Interviewer: The target is a MarR family transcriptional regulator.

Target sequence: MGLGETDHDQNRDPEESQKPDHFRDTWPYFWINRVNAFYTRALEKRLKPLGVDAPRWRVLISLYQQDYMSVSEVADFSTLKLNTTTKIVQRMIADGLVETRVRPTDGRVTEVCLTEKGDDLRAKALNEVYRIRDESFHNVTPAEIKTLNAILGKITTDLGRII

Starting minibinder: NLADKLFREFEEYEERFEPVHETFARKLKSGEDLTDEEIQRHASMEPQYLFMKALAEYVDANGGGSAPNFFARRQ

Predicted starting complex, target first:
Amino acid sequence: MGLGETDHDQNRDPEESQKPDHFRDTWPYFWINRVNAFYTRALEKRLKPLGVDAPRWRVLISLYQQDYMSVSEVADFSTLKLNTTTKIVQRMIADGLVETRVRPTDGRVTEVCLTEKGDDLRAKALNEVYRIRDESFHNVTPAEIKTLNAILGKITTDLGRII
Amino acid sequence: NLADKLFREFEEYEERFEPVHETFARKLKSGEDLTDEEIQRHASMEPQYLFMKALAEYVDANGGGSAPNFFARRQ
């Protein structure tokens, strides 16, 4: 009777390591979680000298992709909690990175956008993000990236139906 | 008629939302503290305001109500 499961698979008997108990290797969320965690760490390290943490970066890039948004829209696009997003936006306004406007089609909606200073910071931060992309996808082809994006998009859509 | 009722309900909701939006917009810009309750009240009311406005605009544009041009008369 084989009793030899190693401590966290690090010292498996070669014969027993051939058993099909590779849950994490076949579980896509294991890899998605690890990729996100390592990306986040790399991002934080590279953005720290710019005074930009990961949540602030998510707000910056959201406002770059869509020039004007309400705070609720920023929270949705950046996948941040509303209260967190509101506080980040307030601090970015105080730092001169974001400004407000009244929505042209509705005076009871406040939109936010990047200032020139905010867009300059976003551009510097994006350069660091591109360096992470280049380093992390060095061994990944453009065709593989396209397929990966399509697969992740499908999963995201289906998850949206169950939350 | 139902369109006139919709327009009145929209105006009533708009009136209730105005001070909520005014508080949120002012504090957001000034950096004055926005409490969790203020943020949540604004977040709960704004989507409904926008939905009711869009519905009222659609009904108005399609000839609803006893008098035409509900939104134009308010401008």
């Amino acid at each position: 009777m084989g009793l030899g499961e190693t401590d966290h698979d690090q010292n498996r008997d070669p014969e027993e390591s051939q058993k099909p108990d590779h849950f994490r290797d076949t579980w896509p969320y294991f890899w998605i979680n690890r990729v996100n965690a390592f990306y986040t760490r790399a991002l934080e390290k590279r953005l720290k000298p710019l005074g930009v943490d990961a949540p602030r970066w998510r707000v910056l890039i959201s406002l770059y992709q869509q020039d004007y948004m309400s705070v609720s829209e920023v929270a949705d696009f950046s996948t941040l909690k509303l209260n967190t997003t509101t506080k980040i936006v307030q601090r970015m306004i105080a730092d001169g990175l974001v400004e407000t406007r009244v929505r042209p089609t509705d005076g009871r909606v406040t939109e936010v956008c990047l200032t020139e200073k905010g867009d300059d910071l976003r551009a510097k931060a994006l350069n660091e993000v591109y360096r992470i992309r280049d380093e992390s996808f060095h061994n990944v082809t453009p065709a593989e990236i396209k397929t990966l994006n399509a697969i992740l998009g499908k999963i995201t859509t289906d998850l949206g139906r169950i939350i | 008629n139902l369109a006139d009722k919709l327009f009145r309900e929209f105006e009533e909701y708009e009136e209730r939302f105005e001070p909520v939006h005014e508080t949120f917009a002012r504090k957001l810009k000034s950096g004055e503290d926005l409490t969790d309750e203020e943020i949540q009240r604004h977040a709960s009311m704004e989507p409904q305001y926008l939905f009711m406005k869009a519905l009222a605009e659609y009904v108005d544009a399609n000839g609803g109500g006893s008098a035409p041009n509900f939104f134009a008369r308010r401008q």

Designer: Every structure and change in binding described here is predicted, not measured.

Interviewer: If we swap in E32N/L34Y, does the binder hold onto the target any differently?

Designer: Yes, it is predicted to lose hold. In the binder's loop, N32 keeps the backbone hydrogen bond to target Q90. Y34 rests against target T86 and Q90 but gives up its backbone bond to target K87, and binder D33 loses its salt bridge to that lysine. The new packing may not repay those losses.

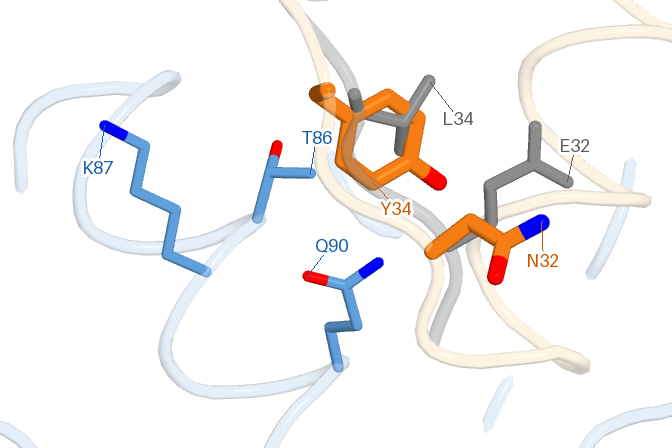
Binder substitutions E32N/L34Y near target T86, K87 and Q90, with old side chains gray, new ones orange and target residues blue. Dashes in these pictures mark polar contacts in a single prediction; the text follows the consensus of the predictions, so the two can differ.

Interviewer: Assuming D33Q/K53R were built, would it beat the parent sequence, our best so far?

Designer: Probably not; it is predicted to fall short. Neutral Q33 cannot form the loop's salt bridge to target K87, and binder L34 also lets go of that lysine, though binder D36 picks it up. In helix 2, R53 still pairs with target D106 but loses the hydrogen bond to the target's T105 backbone.

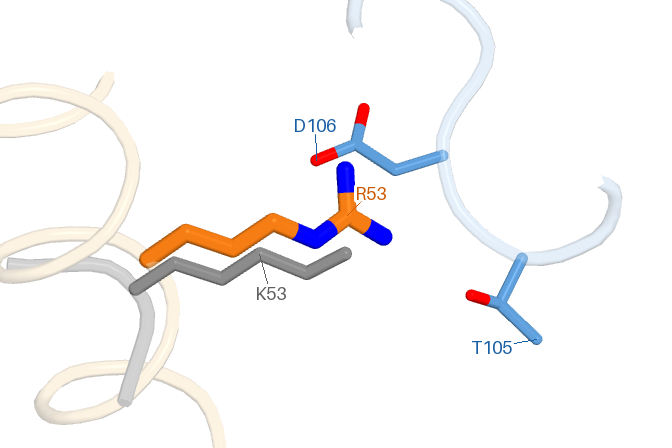
Binder substitution K53R beside target T105 and D106.

Interviewer: If we introduce E46L/L50V, should we expect the binder to improve?

Designer: No, expect no meaningful change. Both helix 2 positions only graze the target around V109, before and after, so there may be little to lose. Binder H21 slips away from target V109 without evident cost.

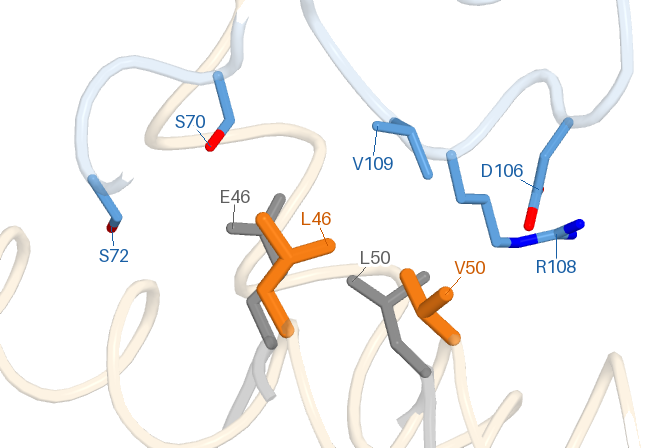
Binder substitutions E46L/L50V with target S70, S72, D106, R108 and V109.

Interviewer: Is A56V/A61E likely to strengthen binding?

Designer: No, the prediction is neutral. Neither helix 2 position makes lasting contact with the target, with either side chain. Binder L50 settles against target V109, to no apparent benefit.

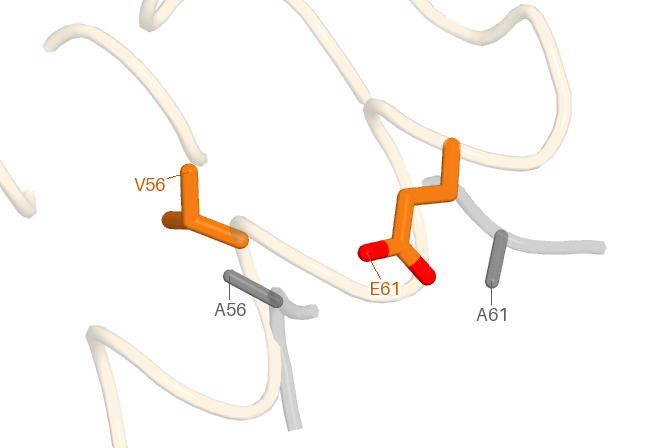
Binder substitutions A56V/A61E, with no target residue close enough to draw.

Interviewer: With H21L/K27R/E32Q swapped in, does the binder's hold change?

Designer: Yes, its predicted hold is far weaker, and it has no reliable placement on the target. In the parent sequence, H21 on helix 1 hydrogen-bonds to the target's R108 backbone, which a leucine side chain cannot do. Binder K27 and E32 reach target Q90 through their backbones, so H21L is my suspect, though this variant does not isolate it.

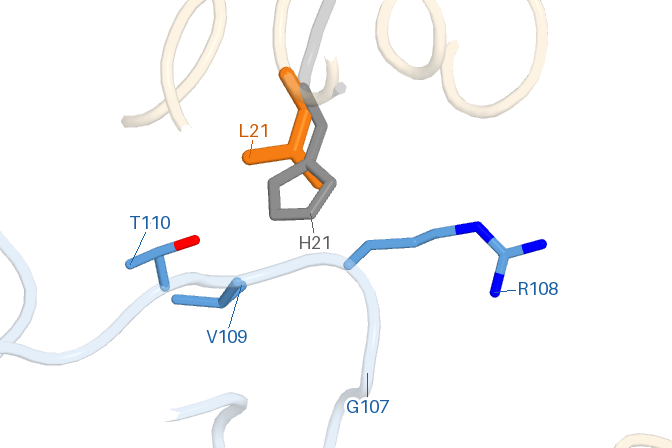
Binder substitution H21L with target G107, R108, V109 and T110.

Interviewer: Would a K27L/I39S variant outdo the parent sequence?

Designer: Probably not; modelled binding declines. L27 keeps its backbone bond to target Q90. On helix 2, however, I39 lies across target L82, N83 and T86, and the small, polar serine replaces that coverage with a hydrogen bond to N83. The binder's loop also releases target K87, and binder Q40 releases target N83.

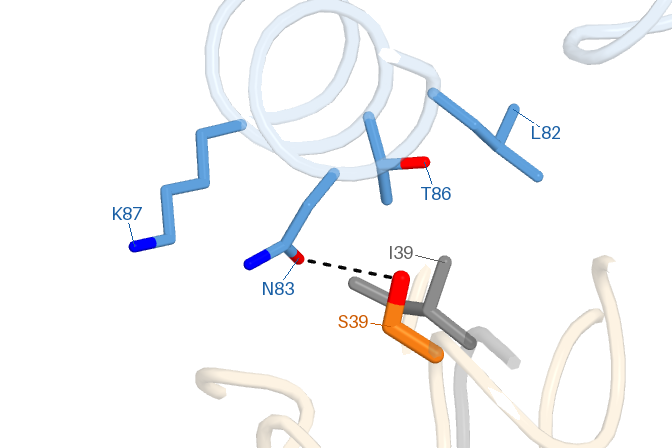
Binder substitution I39S facing target L82, N83, T86 and K87.

Interviewer: Should we expect an improvement from L28F/A43S?

Designer: No, expect a decline. Where L28 on helix 1 meets target V71, phenylalanine also reaches target V89, I93, V112 and their neighbours. S43 on helix 2 nestles against target L82, while binder Q40 loses its bond to target N83. With so much added packing, the contacts do not readily explain the result.

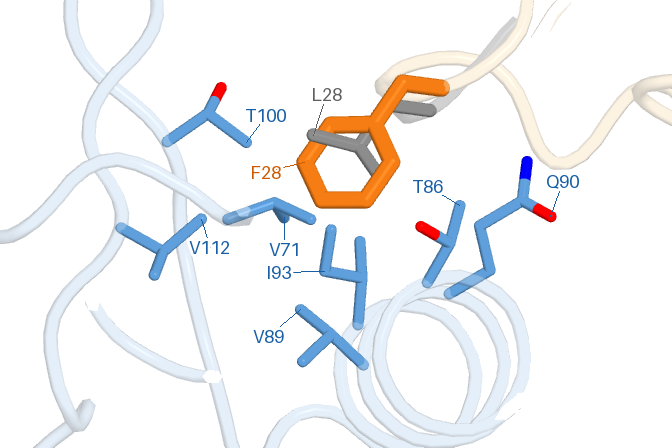
Binder substitution L28F among target V71, T86, V89, Q90, I93, T100 and V112.

Interviewer: Is E32K/L34N/K53L likely to tighten binding?

Designer: No, predicted binding is far weaker, with no dependable bound arrangement. Leucine cannot reproduce binder K53's salt bridge to target D106 or its hydrogen bond to target T105. Meanwhile, the binder's loop undergoes a charge reversal and loses a hydrophobic side chain near target K87 and Q90. Any of these could contribute.

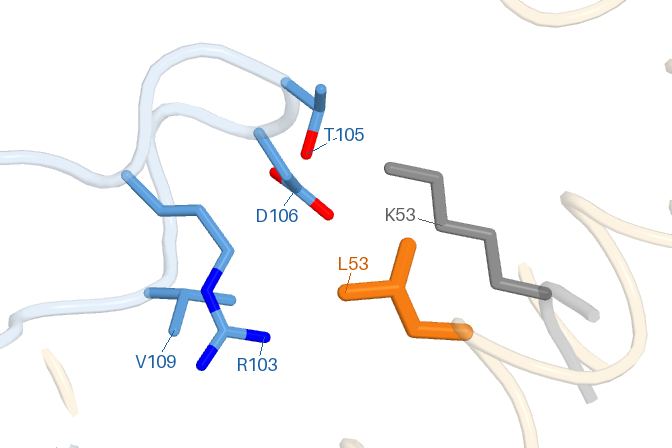
Binder substitution K53L with target R103, T105, D106 and V109.

Interviewer: If we swap in F24H/L28Y/L34F, does the binder grip any differently?

Designer: Yes, it is predicted to lose much of its grip. F24 on helix 1 sits against target V71 and T86, whereas the more polar histidine finds no stable contact. Y28 and F34 both reach target T86 and Q90, but the loop's links to target K87 disappear. Aromatic bulk nearby apparently does not make up for these losses.

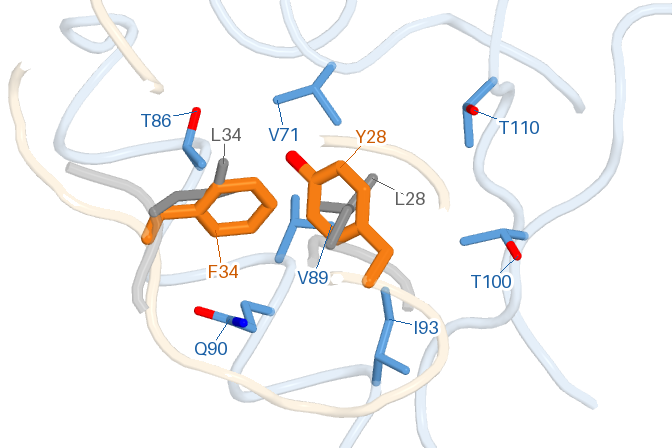
Binder substitutions L28Y/L34F with target residues including V71, T86, Q90 and I93.

Interviewer: If D36E/Q40K/Y49F were built, would it beat the parent sequence?

Designer: Probably not; it is expected to bind less well. Along helix 2, D36 and Q40 both hydrogen-bond to target N83; E36 merely leans on it, and K40 disengages. F49 still lies against target D106 and R108, but lacks the hydroxyl that bonds to D106. Lost hydrogen bonding is a plausible common cause.

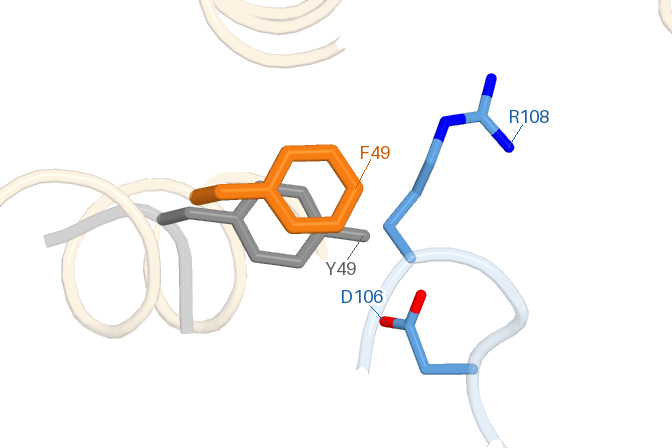
Binder substitution Y49F beside target D106 and R108.

Interviewer: If we introduce E18D/E46Q, should the binder improve?

Designer: Yes, improvement is expected. The shorter D18 on helix 1 preserves the salt bridge to target R108. On helix 2, E46 only skims the surface, but Q46 hydrogen-bonds to the target's R108 backbone, and binder L50 closes onto target V109. An amide can donate a hydrogen bond where a carboxylate cannot, which may explain the gain, though the substitutions are not separated. Both enter the parent sequence.

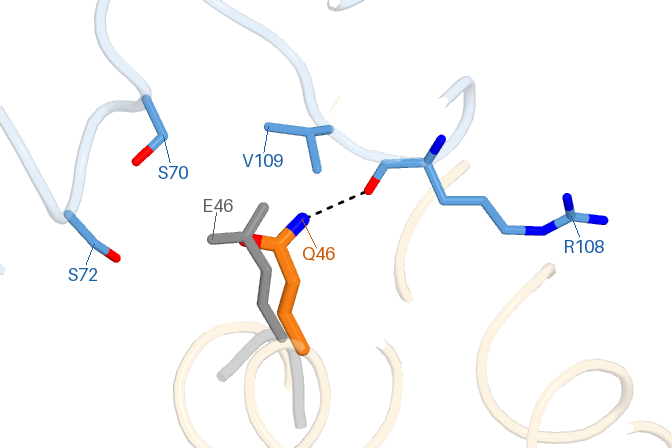
Binder substitution E46Q with target S70, S72, R108 and V109.

Interviewer: On that background, is K29T/D36N/A43W likely to strengthen binding?

Designer: No, it is predicted to weaken it. T29 on helix 1 gains a hydrogen bond to target T100, and N36 switches from target N83 to K87. Unlike the small alanine, W43 spreads over target V71, S72 and L82 and bonds to T86. But binder F24 and L28 leave target V71, and binder I39 leaves target L82, suggesting that tryptophan displaces existing packing.

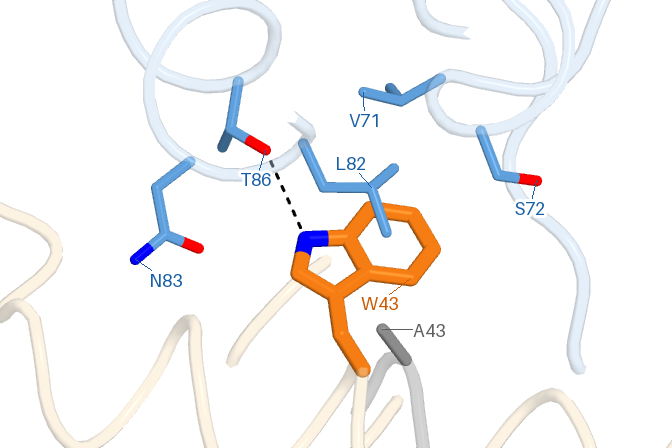
Binder substitution A43W among target V71, S72, L82, N83 and T86.

Interviewer: Does swapping in K29R/L34F/L50D alter the binder's hold?

Designer: Yes, the modelled hold loosens. R29 comes to rest on target T100, while F34 again trades the backbone bond to target K87 for packing against T86 and Q90. Charged D50 scarcely reaches target V109, a hydrophobic partner for the leucine it replaces. Either loss could matter.

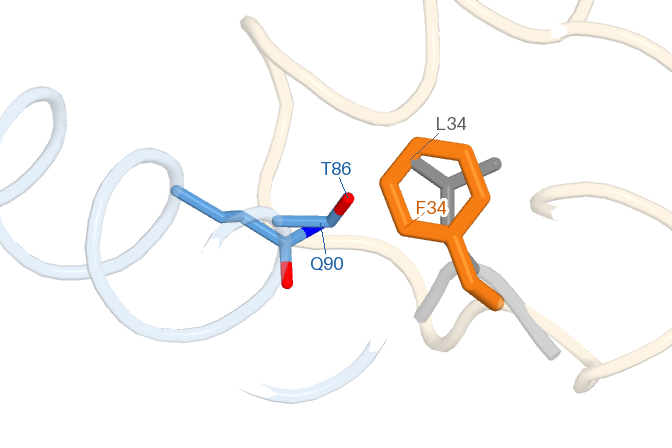
Binder substitution L34F beside target T86 and Q90.

Interviewer: Would H21N/Y49V, once built, bind better than the parent sequence?

Designer: Probably not; the prediction puts it behind. N21 retains the hydrogen bond to the target's R108 backbone but loses histidine's packing against target R108 and V109. V49 gives up target D106 and only brushes R108. This target loop seems to favor side chains large enough to cover it while bonding.

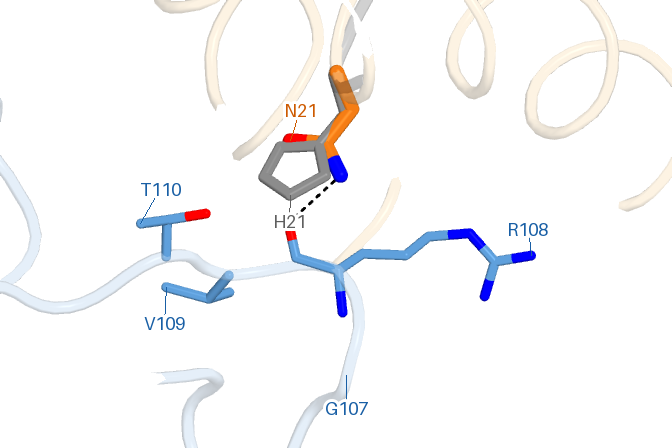
Binder substitution H21N with target G107, R108, V109 and T110.

Interviewer: Should we expect E22D/A43D/Y49R to improve the binder?

Designer: Yes, better binding is expected. R49 replaces tyrosine's hydrogen bond to target D106 with a salt bridge and still lies along target R108. D43 makes fuller contact with target L82 than alanine does, position 22 on helix 1 stays out of contact, and binder L50 leaves target V109. The new charge pair is a likely contributor, but is not tested alone. All three substitutions join the parent sequence.

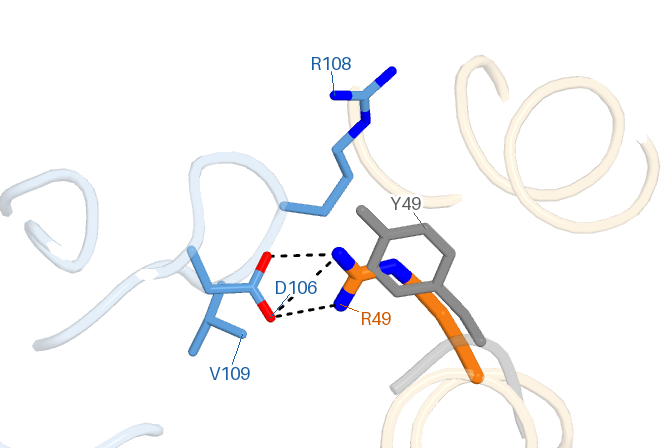
Binder substitution Y49R with target D106, R108 and V109.

Interviewer: Is H21Q/F24W likely to make binding stronger?

Designer: No, computed binding falls sharply, and the binder's position becomes uncertain. In the parent sequence, H21 fits against target R108, V109 and T110, and F24 against target V71. Glutamine lacks the ring and tryptophan may be too bulky, but there are no trustworthy new contacts to check.

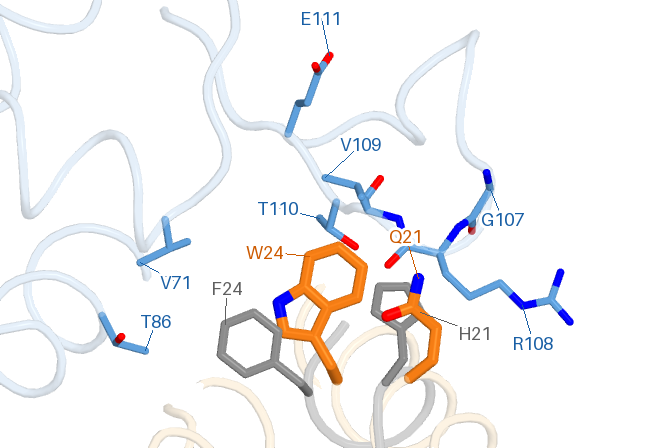
Binder substitutions H21Q/F24W laid onto the parent's pose, near target V71, T86 and G107 through E111.

Interviewer: And if we swap in F17Q/H21Q/F24W, does the hold differ from the parent's?

Designer: Yes, it is predicted to be far weaker, again without a credible placement. F17Q also removes the helix 1 ring that lies against target R108. Since the other two substitutions are already so disruptive together, its own effect cannot be read.

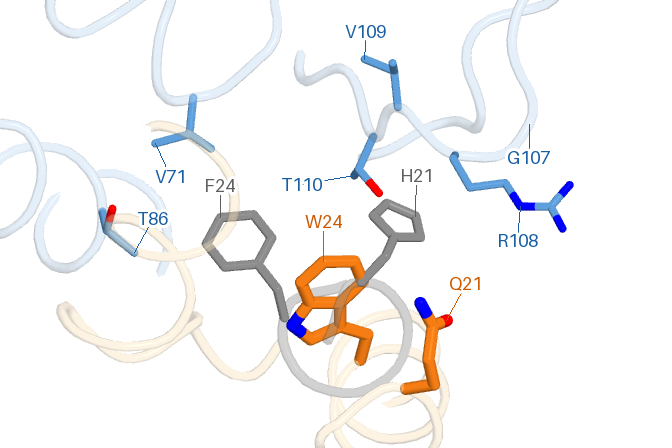
Binder substitutions H21Q/F24W in this variant, laid onto the parent's pose near target V71, T86 and G107 through T110.

Interviewer: Assuming F51K/P68A were built, would it beat the parent sequence?

Designer: Probably not; they are predicted to be even. Binder position 51 in helix 2 and position 68 in a loop have no persistent target contact before or after, which probably explains the tie. Neither substitution is kept.

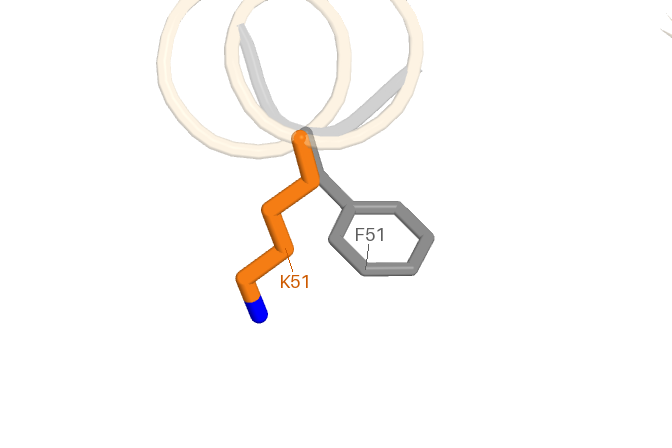
Binder substitution F51K, with no target residue close enough to draw.

Interviewer: Which design is best overall?

Designer: The one carrying E18D/E22D/A43D/E46Q/Y49R. It is predicted to bind far better than the start, with a confidently modelled interface.

Final sequence: NLADKLFREFEEYEERFDPVHDTFARKLKSGEDLTDEEIQRHDSMQPQRLFMKALAEYVDANGGGSAPNFFARRQ

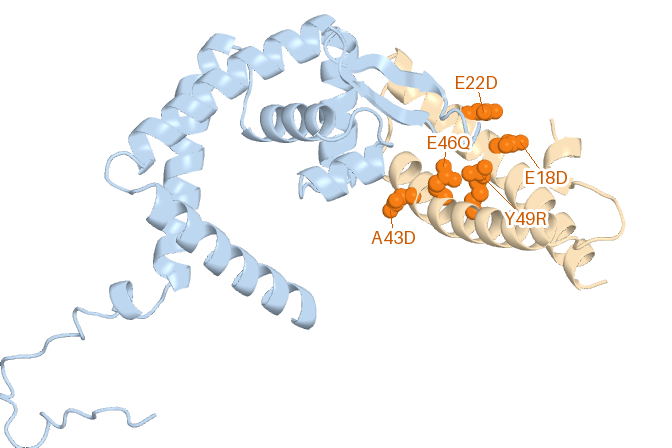
The whole final complex, with the target pale blue, the binder pale orange and side chains that differ from the start as orange spheres.

Interviewer: What does this target want from a binder?

Designer: Around the target's T105 to V109 loop, the predictions favor complementary charges and hydrogen bonds to its backbone. Binder E14 and D18 supply acids for target R108, with binder F17 lying alongside it, while binder R49 and K53 supply positive charges for target D106. Binder H21 and Q46 bond to the target's R108 backbone. Histidine offers ring packing too, and every variant replacing it fares worse, though always with other substitutions present.

On the target's helices, the predictions favor hydrophobic side chains of the existing size: binder F24 and L28 against target V71, and binder I39 across target L82, N83 and T86. Polar contacts border that patch. Binder D36 and Q40 bond to target N83, the binder's acidic D33 and L34 backbone hold target K87, and the binder's backbone at 27 and 32 meets target Q90.

The predictions argue against giving up those polar links, shrinking binder position 39, or putting aromatics at binder positions 28, 34 and 43, where extra contact accompanies weaker modelled binding. Variants that change only positions away from the interface make no appreciable predicted difference.